The target was a VapC45 PIN-like domain-containing protein from Betaproteobacteria, or possibly just one domain of it. The site was a largely helical, hydrophobic stretch of its surface, and the binder was a 69-residue minibinder that met it with two helices.

The target's sequence: MKFLLDHNLPPVWAKGLNAFSANQFDGKSFTQVVALRDKFHHGTADVEWLKALGDEGGWAVVSADFFRSKGNAEREMIRRQGLNVFVLNKAWHKSHTFWPRTAQLLLWWPEIVRQANSVQASAFEVPWKTSSKFIGLKL

The starting binder's sequence: NRVERIRRGGNPFIKAVLEAEREEAEAAGEDMEEVAKRLKRAYKEQVKSMDKALAELAKQLEAEGKLDE

Predicted starting complex, target first:
Amino acid sequence: MKFLLDHNLPPVWAKGLNAFSANQFDGKSFTQVVALRDKFHHGTADVEWLKALGDEGGWAVVSADFFRSKGNAEREMIRRQGLNVFVLNKAWHKSHTFWPRTAQLLLWWPEIVRQANSVQASAFEVPWKTSSKFIGLKL
Amino acid sequence: NRVERIRRGGNPFIKAVLEAEREEAEAAGEDMEEVAKRLKRAYKEQVKSMDKALAELAKQLEAEGKLDE
């Protein structure tokens, strides 16, 4: 599984997560994390890169956006392409600085990788507390 | 415990982040001796920041009875 970080997440997380993930997962479960700005041209519309990921196959998306404010086109593309999407909810960026958020991400990351490999065409909210479970999203 | 597993992976995380910054500075034509000094200091500061965040996380998990999973 390949993971794309949407532009509303720190791009440096892609570099860190690749290093953190090294030798933790088999090559079927995890290949790489890529920041959106490193794969797509600046100004590529969300619908366009969502379609490209679906056409390529083997991608999951991690974002801080529920795609509500961008209209139905992005949600429809996610559904049509059968993408797995993980959304870090508002709690992540409301009250937490970079390093607390990073520590929490690393705690969640094995669960995100496992879930992305266990389901298809599914969207989840990732709550702040790791004692919580993924919350199903209807996109 | 879960926090100790993250601690072992945290330094590779920070090193990868700072290596990406080093590459950007090199591409920008910065003085690489100055960049190396800056990044060495940044590494120490980021390790301390991660350790503080992990200590707070461990305290929260212990209060919930979930530290030893």

At the start, the binder's first helix lay against target residues from Val12 to Ala19 and also reached Trp99, Thr102, Leu106 and Leu107. Its second helix ran past target Trp99, Ala103 and Leu107.

Nothing was measured in a lab: every structure and every outcome was computed. Each trial edited the best binder so far, called the reference, and was compared with it.

## Trial 1: A16Q

A16Q appeared to impair predicted binding severely. Binder Ala16, in the first helix, had rested against target Lys15, and with glutamine there the binder could not be placed reliably. Alanine fits where helices approach closely, so the longer side chain may have lacked room.

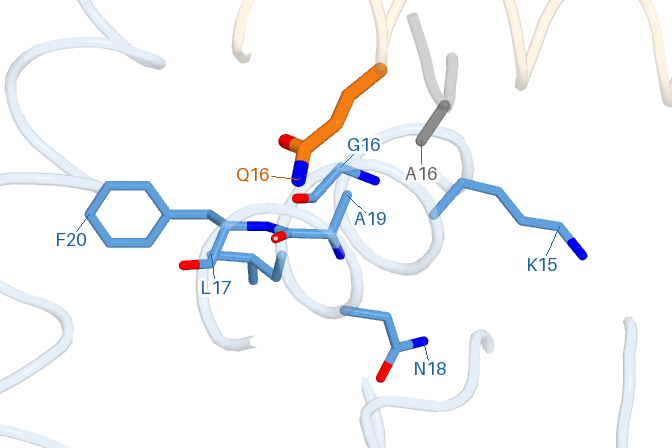
A16Q laid onto the earlier pose near target Lys15, Gly16 and Ala19, with the old side chain gray, the new one orange and target residues blue. In every panel, a dashed line is a polar contact in that particular model; the text follows the consensus of the predictions, so the two can differ.

## Trial 2: G9Q + M50E

G9Q + M50E came out far worse than the reference in predicted binding, with no dependable arrangement of the complex. Binder Gly9 had only grazed target Phe20, while Met50, in the second helix, had lain against target Trp99 and Ala103. A charge on that nonpolar patch was plausibly costly, though added bulk at position 9 could also have mattered.

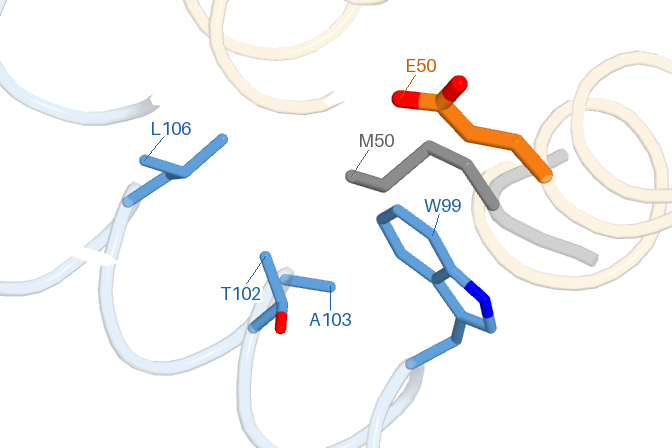
M50E laid onto the earlier pose, with target Trp99, Thr102, Ala103 and Leu106.

## Trial 3: E24D + Q46R

Following E24D + Q46R, predicted binding was reduced. Binder Glu24 had formed a salt bridge with target Arg37, which the shorter aspartate did not keep. Arginine at binder position 46 still leaned on target Trp99, as glutamine had, and binder Met50 gained a contact with target Thr102. The lost salt bridge was a possible cause, but the edits were not tested apart.

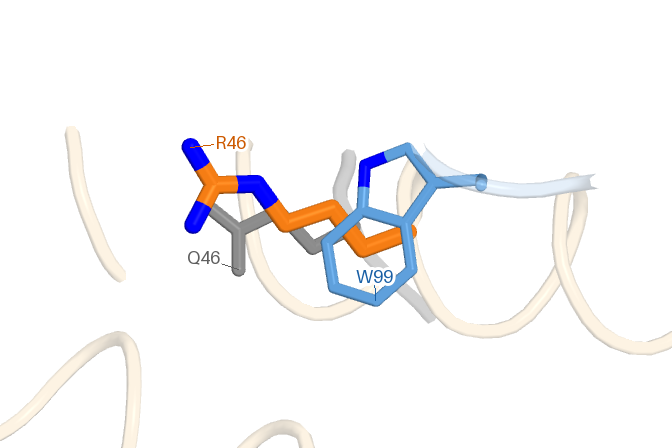
Q46R beside target Trp99.

## Trial 4: F13Q

The binder with F13Q was expected to bind far less avidly than the reference. Binder Phe13 had nestled among target Trp13, Gly16, Leu17, Trp99, Thr102 and Leu106, spanning both helical stretches of the site. Glutamine left the binder's position uncertain, probably because a polar amide could not replace a broad nonpolar ring in that pocket.

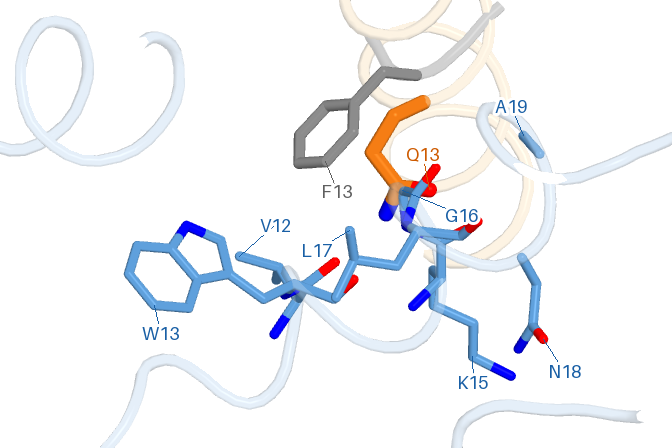
F13Q laid onto the earlier pose, with target Val12, Trp13, Gly16 and Leu17.

## Trial 5: I6Q + A53T

I6Q + A53T appeared to weaken modelled binding sharply, and no trustworthy complex emerged. Binder Ile6 had covered target Leu106 and Leu107, while Ala53 had just brushed target Trp99, Pro100 and Ala103. Glutamine brought polarity to the leucines, and threonine brought a branched side chain less suited to a helix. Either could have been responsible.

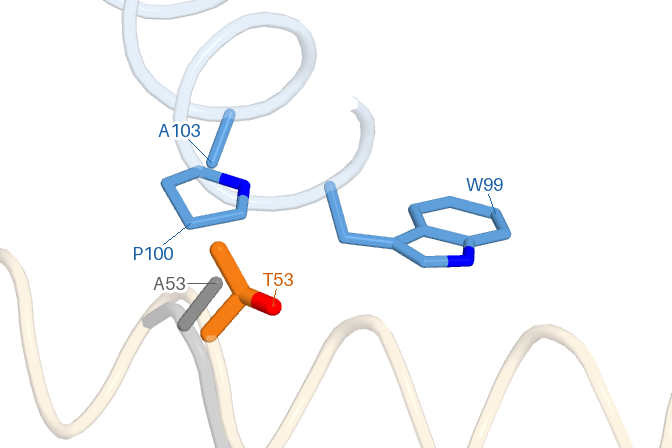
A53T with target Trp99, Pro100 and Ala103.

## Trial 6: R2S + L54F

R2S + L54F fell far below the reference in predicted binding. Binder Arg2 had lain against target Leu107, and Leu54 had made no lasting target contact. The variant had no reliable placement. Serine may have been too short to cover the leucine, or phenylalanine may have disturbed the binder's own packing.

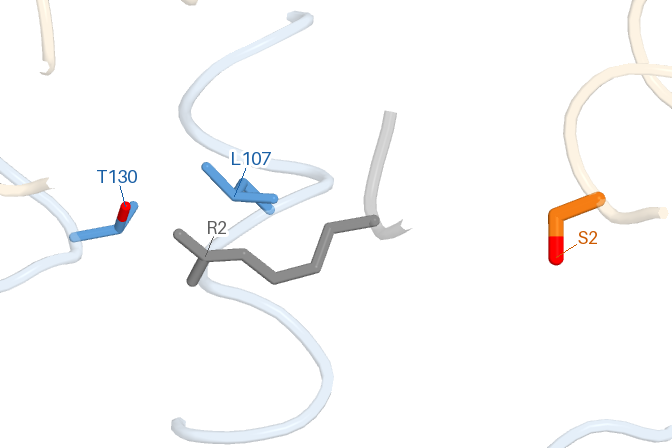
R2S laid onto the earlier pose, with target Leu107 and Thr130.

## Trial 7: A16W

Following A16W, predicted binding was greatly reduced. Binder position 16, next to target Lys15, now held the largest side chain, and the complex was again poorly defined. Polar glutamine and aromatic tryptophan had fared alike, which pointed to size as the likely problem.

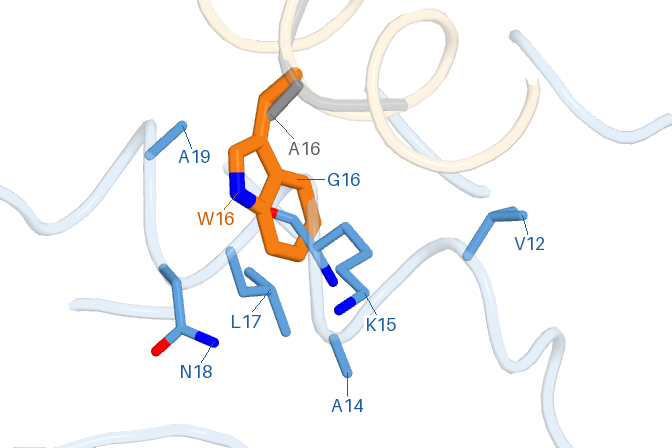
A16W laid onto the earlier pose, with target Val12, Lys15, Gly16 and Ala19.

## Trial 8: I6L + F13H

The binder with I6L + F13H was predicted to bind much less avidly than the reference, with no convincing fit. Leucine preserved the hydrophobic character of binder Ile6, which had faced target Leu106 and Leu107, but changed its shape. Histidine kept a ring in the Phe13 pocket, but a smaller, more polar one. The glutamine result made position 13 the likelier cause without clearing position 6.

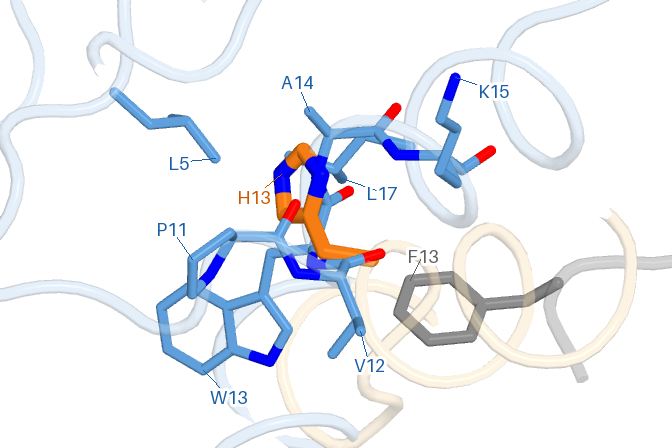
F13H laid onto the earlier pose, with target Val12, Trp13, Lys15 and Leu17.

## Trial 9: A53G + L57S

A53G + L57S appeared to damage predicted binding badly, leaving the binder without a settled position. Both edits trimmed the second helix, where binder Ala53 had skimmed target Trp99, Pro100 and Ala103, and Leu57 had met target Leu107. Less nonpolar surface and a more flexible helix were both plausible explanations.

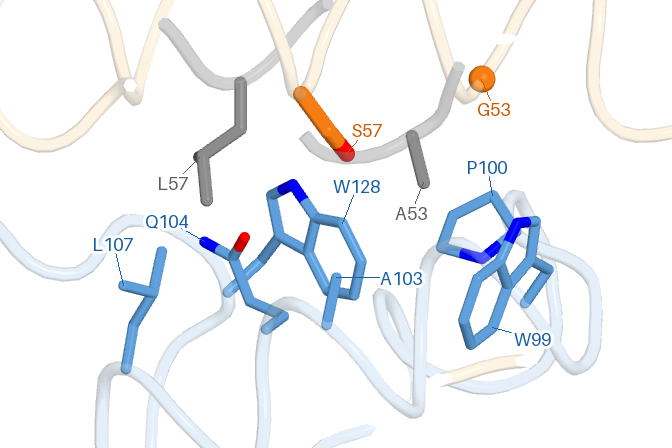
A53G + L57S with target Trp99, Pro100, Ala103 and Leu107.

## Trial 10: R2N + K40E

R2N + K40E surpassed the reference in predicted binding. Asparagine at binder position 2 touched target Leu107, as arginine had, and position 40, in the second helix, made no persistent target contact before or after. The contacts therefore did not explain the gain, although the pair did make the binder more negatively charged. Both edits entered the reference.

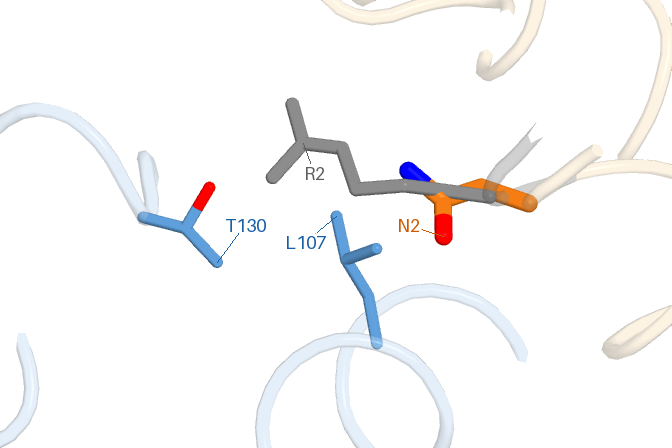
R2N with target Leu107 and Thr130.

## Trial 11: F13M + V17I

Following F13M + V17I, modelled binding dropped steeply, and the binder could not be located with confidence. Methionine was hydrophobic but lacked the flat ring that binder Phe13 had set between the target's helices. Isoleucine added bulk where binder Val17 had met target Val12. Either change of shape might have spoiled the fit.

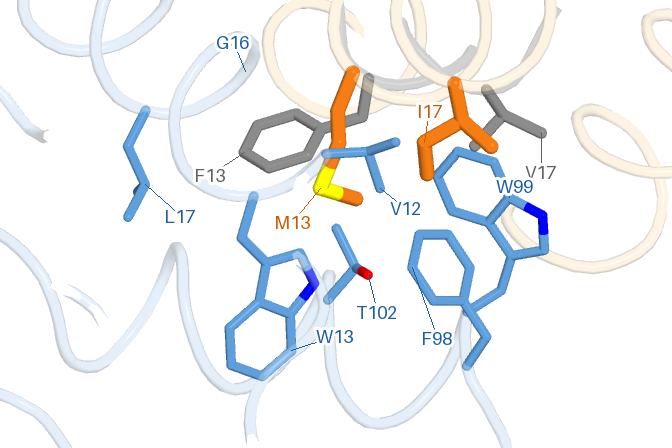
F13M + V17I laid onto the earlier pose, with target Val12, Trp13, Leu17 and Trp99.

## Trial 12: F13L + L61F

The binder with F13L + L61F was expected to bind far more weakly than the reference, and its placement was unresolved. Leucine offered the pocket a smaller nonpolar group than binder Phe13, while phenylalanine enlarged binder Leu61, which had touched target Leu107. This hinted again that hydrophobicity alone was insufficient at position 13, though the second edit clouded the inference.

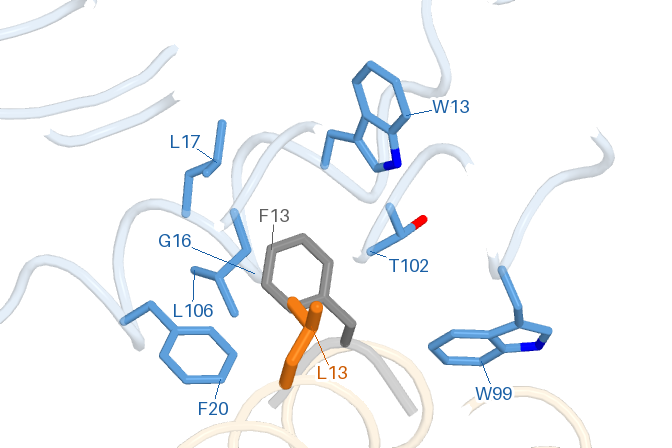
F13L with target Trp13, Leu17, Phe20, Trp99 and Leu106.

## Trial 13: F13N

F13N appeared to impair computed binding drastically, again with no credible arrangement. Short, polar asparagine presumably left much of the space between target Trp13, Leu17 and Leu106 unfilled. Like F13Q, this lone edit tied the loss directly to replacing the binder's phenylalanine.

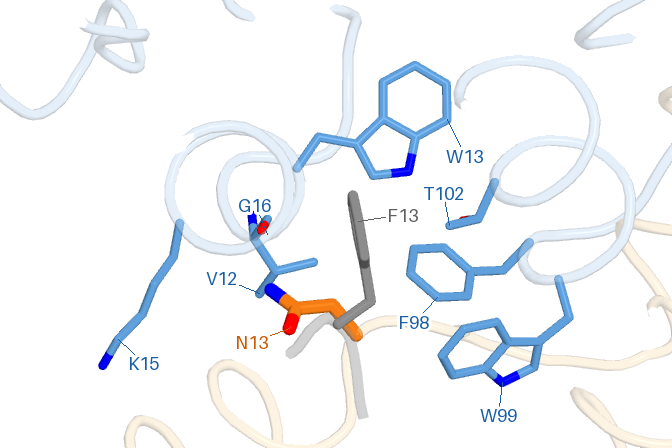
F13N laid onto the earlier pose, with target Trp13, Gly16, Trp99 and Thr102.

## Trial 14: Q46F

Q46F came out far ahead of the reference in predicted binding. Glutamine at this position in the binder's second helix had touched target Trp99, and phenylalanine reached both Trp99 and Leu106. An aromatic ring probably covered this nonpolar surface better than an amide could.

The binder also shifted. Its Asn2 left target Leu107 to touch Pro110 and hydrogen-bond with Glu111, and its Arg5 gained a backbone hydrogen bond with target Gln24. Binder Phe13 lost contact with target Trp13 and Trp99. The gain belonged to this one edit, though perhaps partly through the rearrangement. Q46F joined the reference.

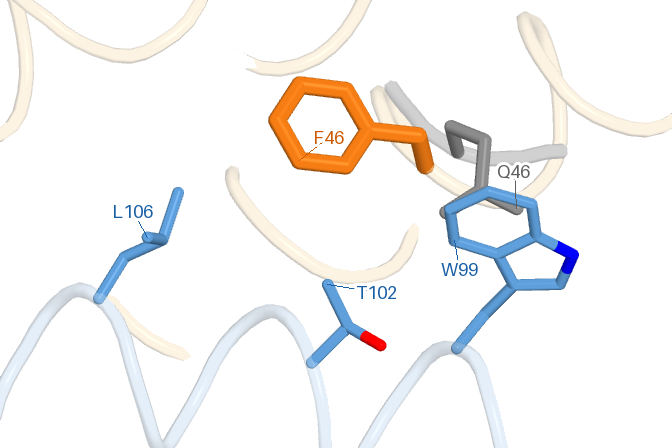
Q46F with target Trp99, Thr102 and Leu106, the old binder laid onto the new pose.

## Trial 15: R8L + E64Q

Following R8L + E64Q, predicted binding was weakened. Leucine could not make the hydrogen bond that binder Arg8 had formed with target Gln24. Glutamine kept binder Glu64's hydrogen bond to target Ser131 but, being neutral, lost its salt bridge to target Lys129. The recently gained contacts of binder Asn2 and Arg5 vanished too. Polar links at the rim seemed to matter, though neither edit could be singled out.

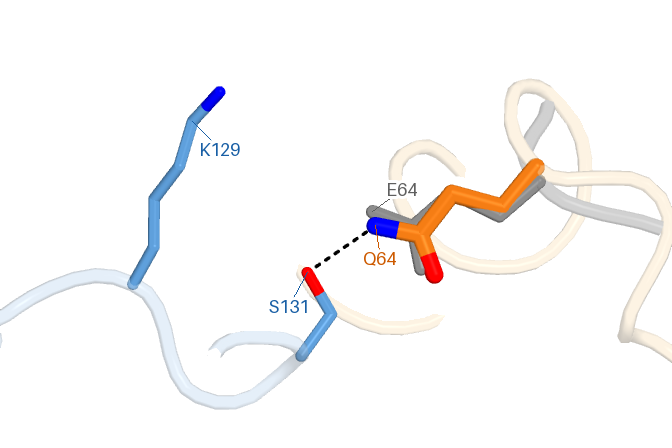
E64Q with target Lys129 and Ser131.

## Trial 16: R5L + Q60K

The binder with R5L + Q60K was expected to bind about as avidly as the reference. Leucine at binder position 5 kept arginine's contacts with target Gln24, Phe25 and Pro110, including the backbone hydrogen bond, so these apparently needed no charge.

Lysine at position 60 still touched target Ser131 but lost glutamine's hydrogen bonds to it and the contact with target Lys129. Binder Leu54 also parted from target Leu107, and Leu57 from target Thr130 and Ser131. These losses were either cheap or offset, and neither edit was kept.

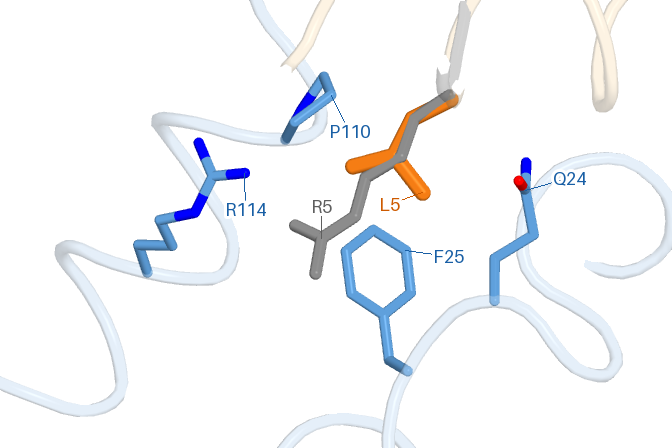
R5L with target Gln24, Phe25, Pro110 and Arg114.

## Trial 17: A16S + E45A

A16S + E45A appeared to cut predicted binding heavily, and the complex became uncertain. Binder Ala16 had lightly touched target Lys15, Gly16 and Ala19, and Glu45 had rested on target Trp99. Even serine's hydroxyl may have been unwelcome at position 16, but lost coverage of the tryptophan could equally have been the cause.

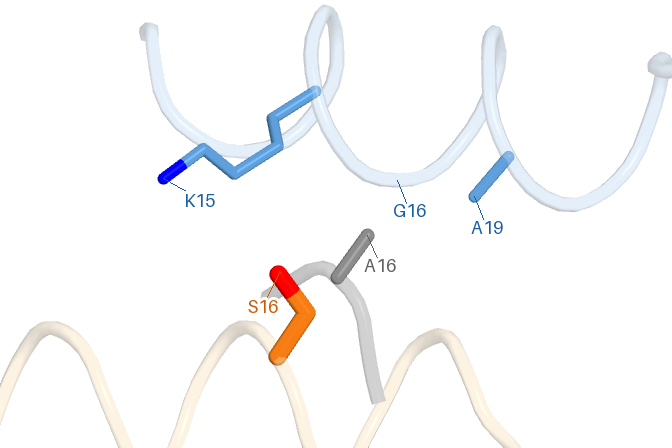
A16S with target Lys15, Gly16 and Ala19.

## Trial 18: N2R + P12N

N2R + P12N improved on the reference in predicted binding. Arginine, restored at binder position 2, formed a salt bridge with target Glu111, replacing asparagine's hydrogen bond and its contact with target Pro110. Binder Asn12 touched target Ala19, as proline had.

Elsewhere, binder Ile6 reached target Phe20, Phe13 regained target Trp13, and Gln60 hydrogen-bonded to target Thr130, while Arg5 lost its packing against target Gln24, Phe25 and Pro110. Arginine may have suited position 2 now that the shift had brought an acidic partner within reach, but P12N could also have contributed. Both edits were kept.

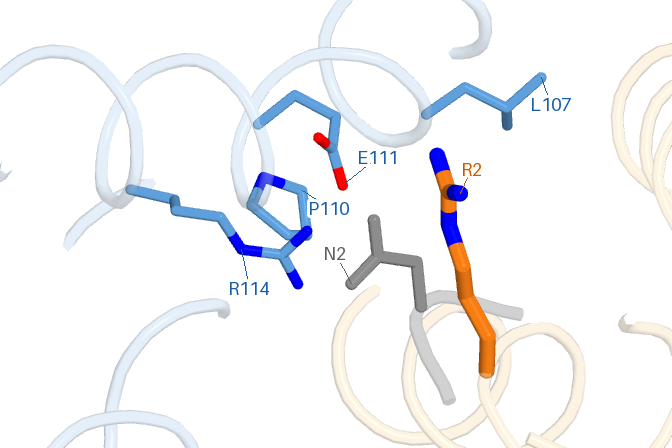
N2R with target Leu107, Pro110, Glu111 and Arg114.

## The final design

That variant was the best overall, with a confidently modelled interface and far better predicted binding than the start. It differed from the start by P12N + K40E + Q46F, since position 2 had returned to arginine.

The final sequence: NRVERIRRGGNNFIKAVLEAEREEAEAAGEDMEEVAKRLERAYKEFVKSMDKALAELAKQLEAEGKLDE

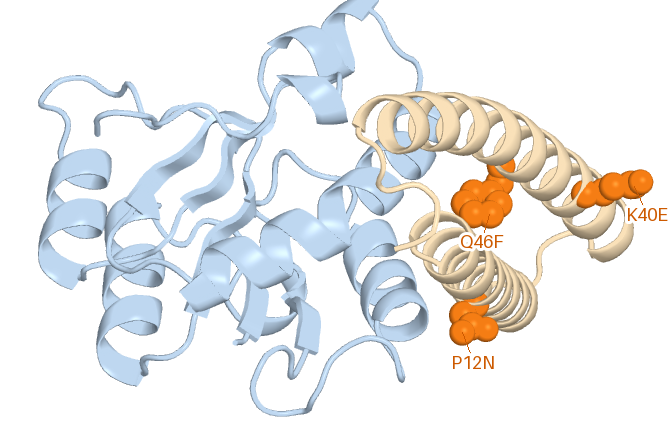
The whole final complex, with the target pale blue, the binder pale orange and side chains that differ from the start as orange spheres.

For this target, the predictions favored a hydrophobic center built around two binder phenylalanines. Phe13 sat among target Trp13, Leu17, Phe20 and Leu106, and Phe46 covered target Trp99 and Leu106. Nonpolar binder residues at positions 6, 50, 53 and 57 continued that surface over target Ala103, Leu106 and Leu107, although these were only ever edited alongside another position.

At the rim, the favored design paired binder Arg2 with target Glu111 and binder Glu64 with target Lys133, while binder Gln60 made hydrogen bonds that seemed less essential. The predictions argued most clearly against polar replacements for Phe13 and against enlarging Ala16. More tentatively, they discouraged other hydrophobic shapes at position 13, polar or charged groups in the nonpolar center, and removing salt bridges at its edge.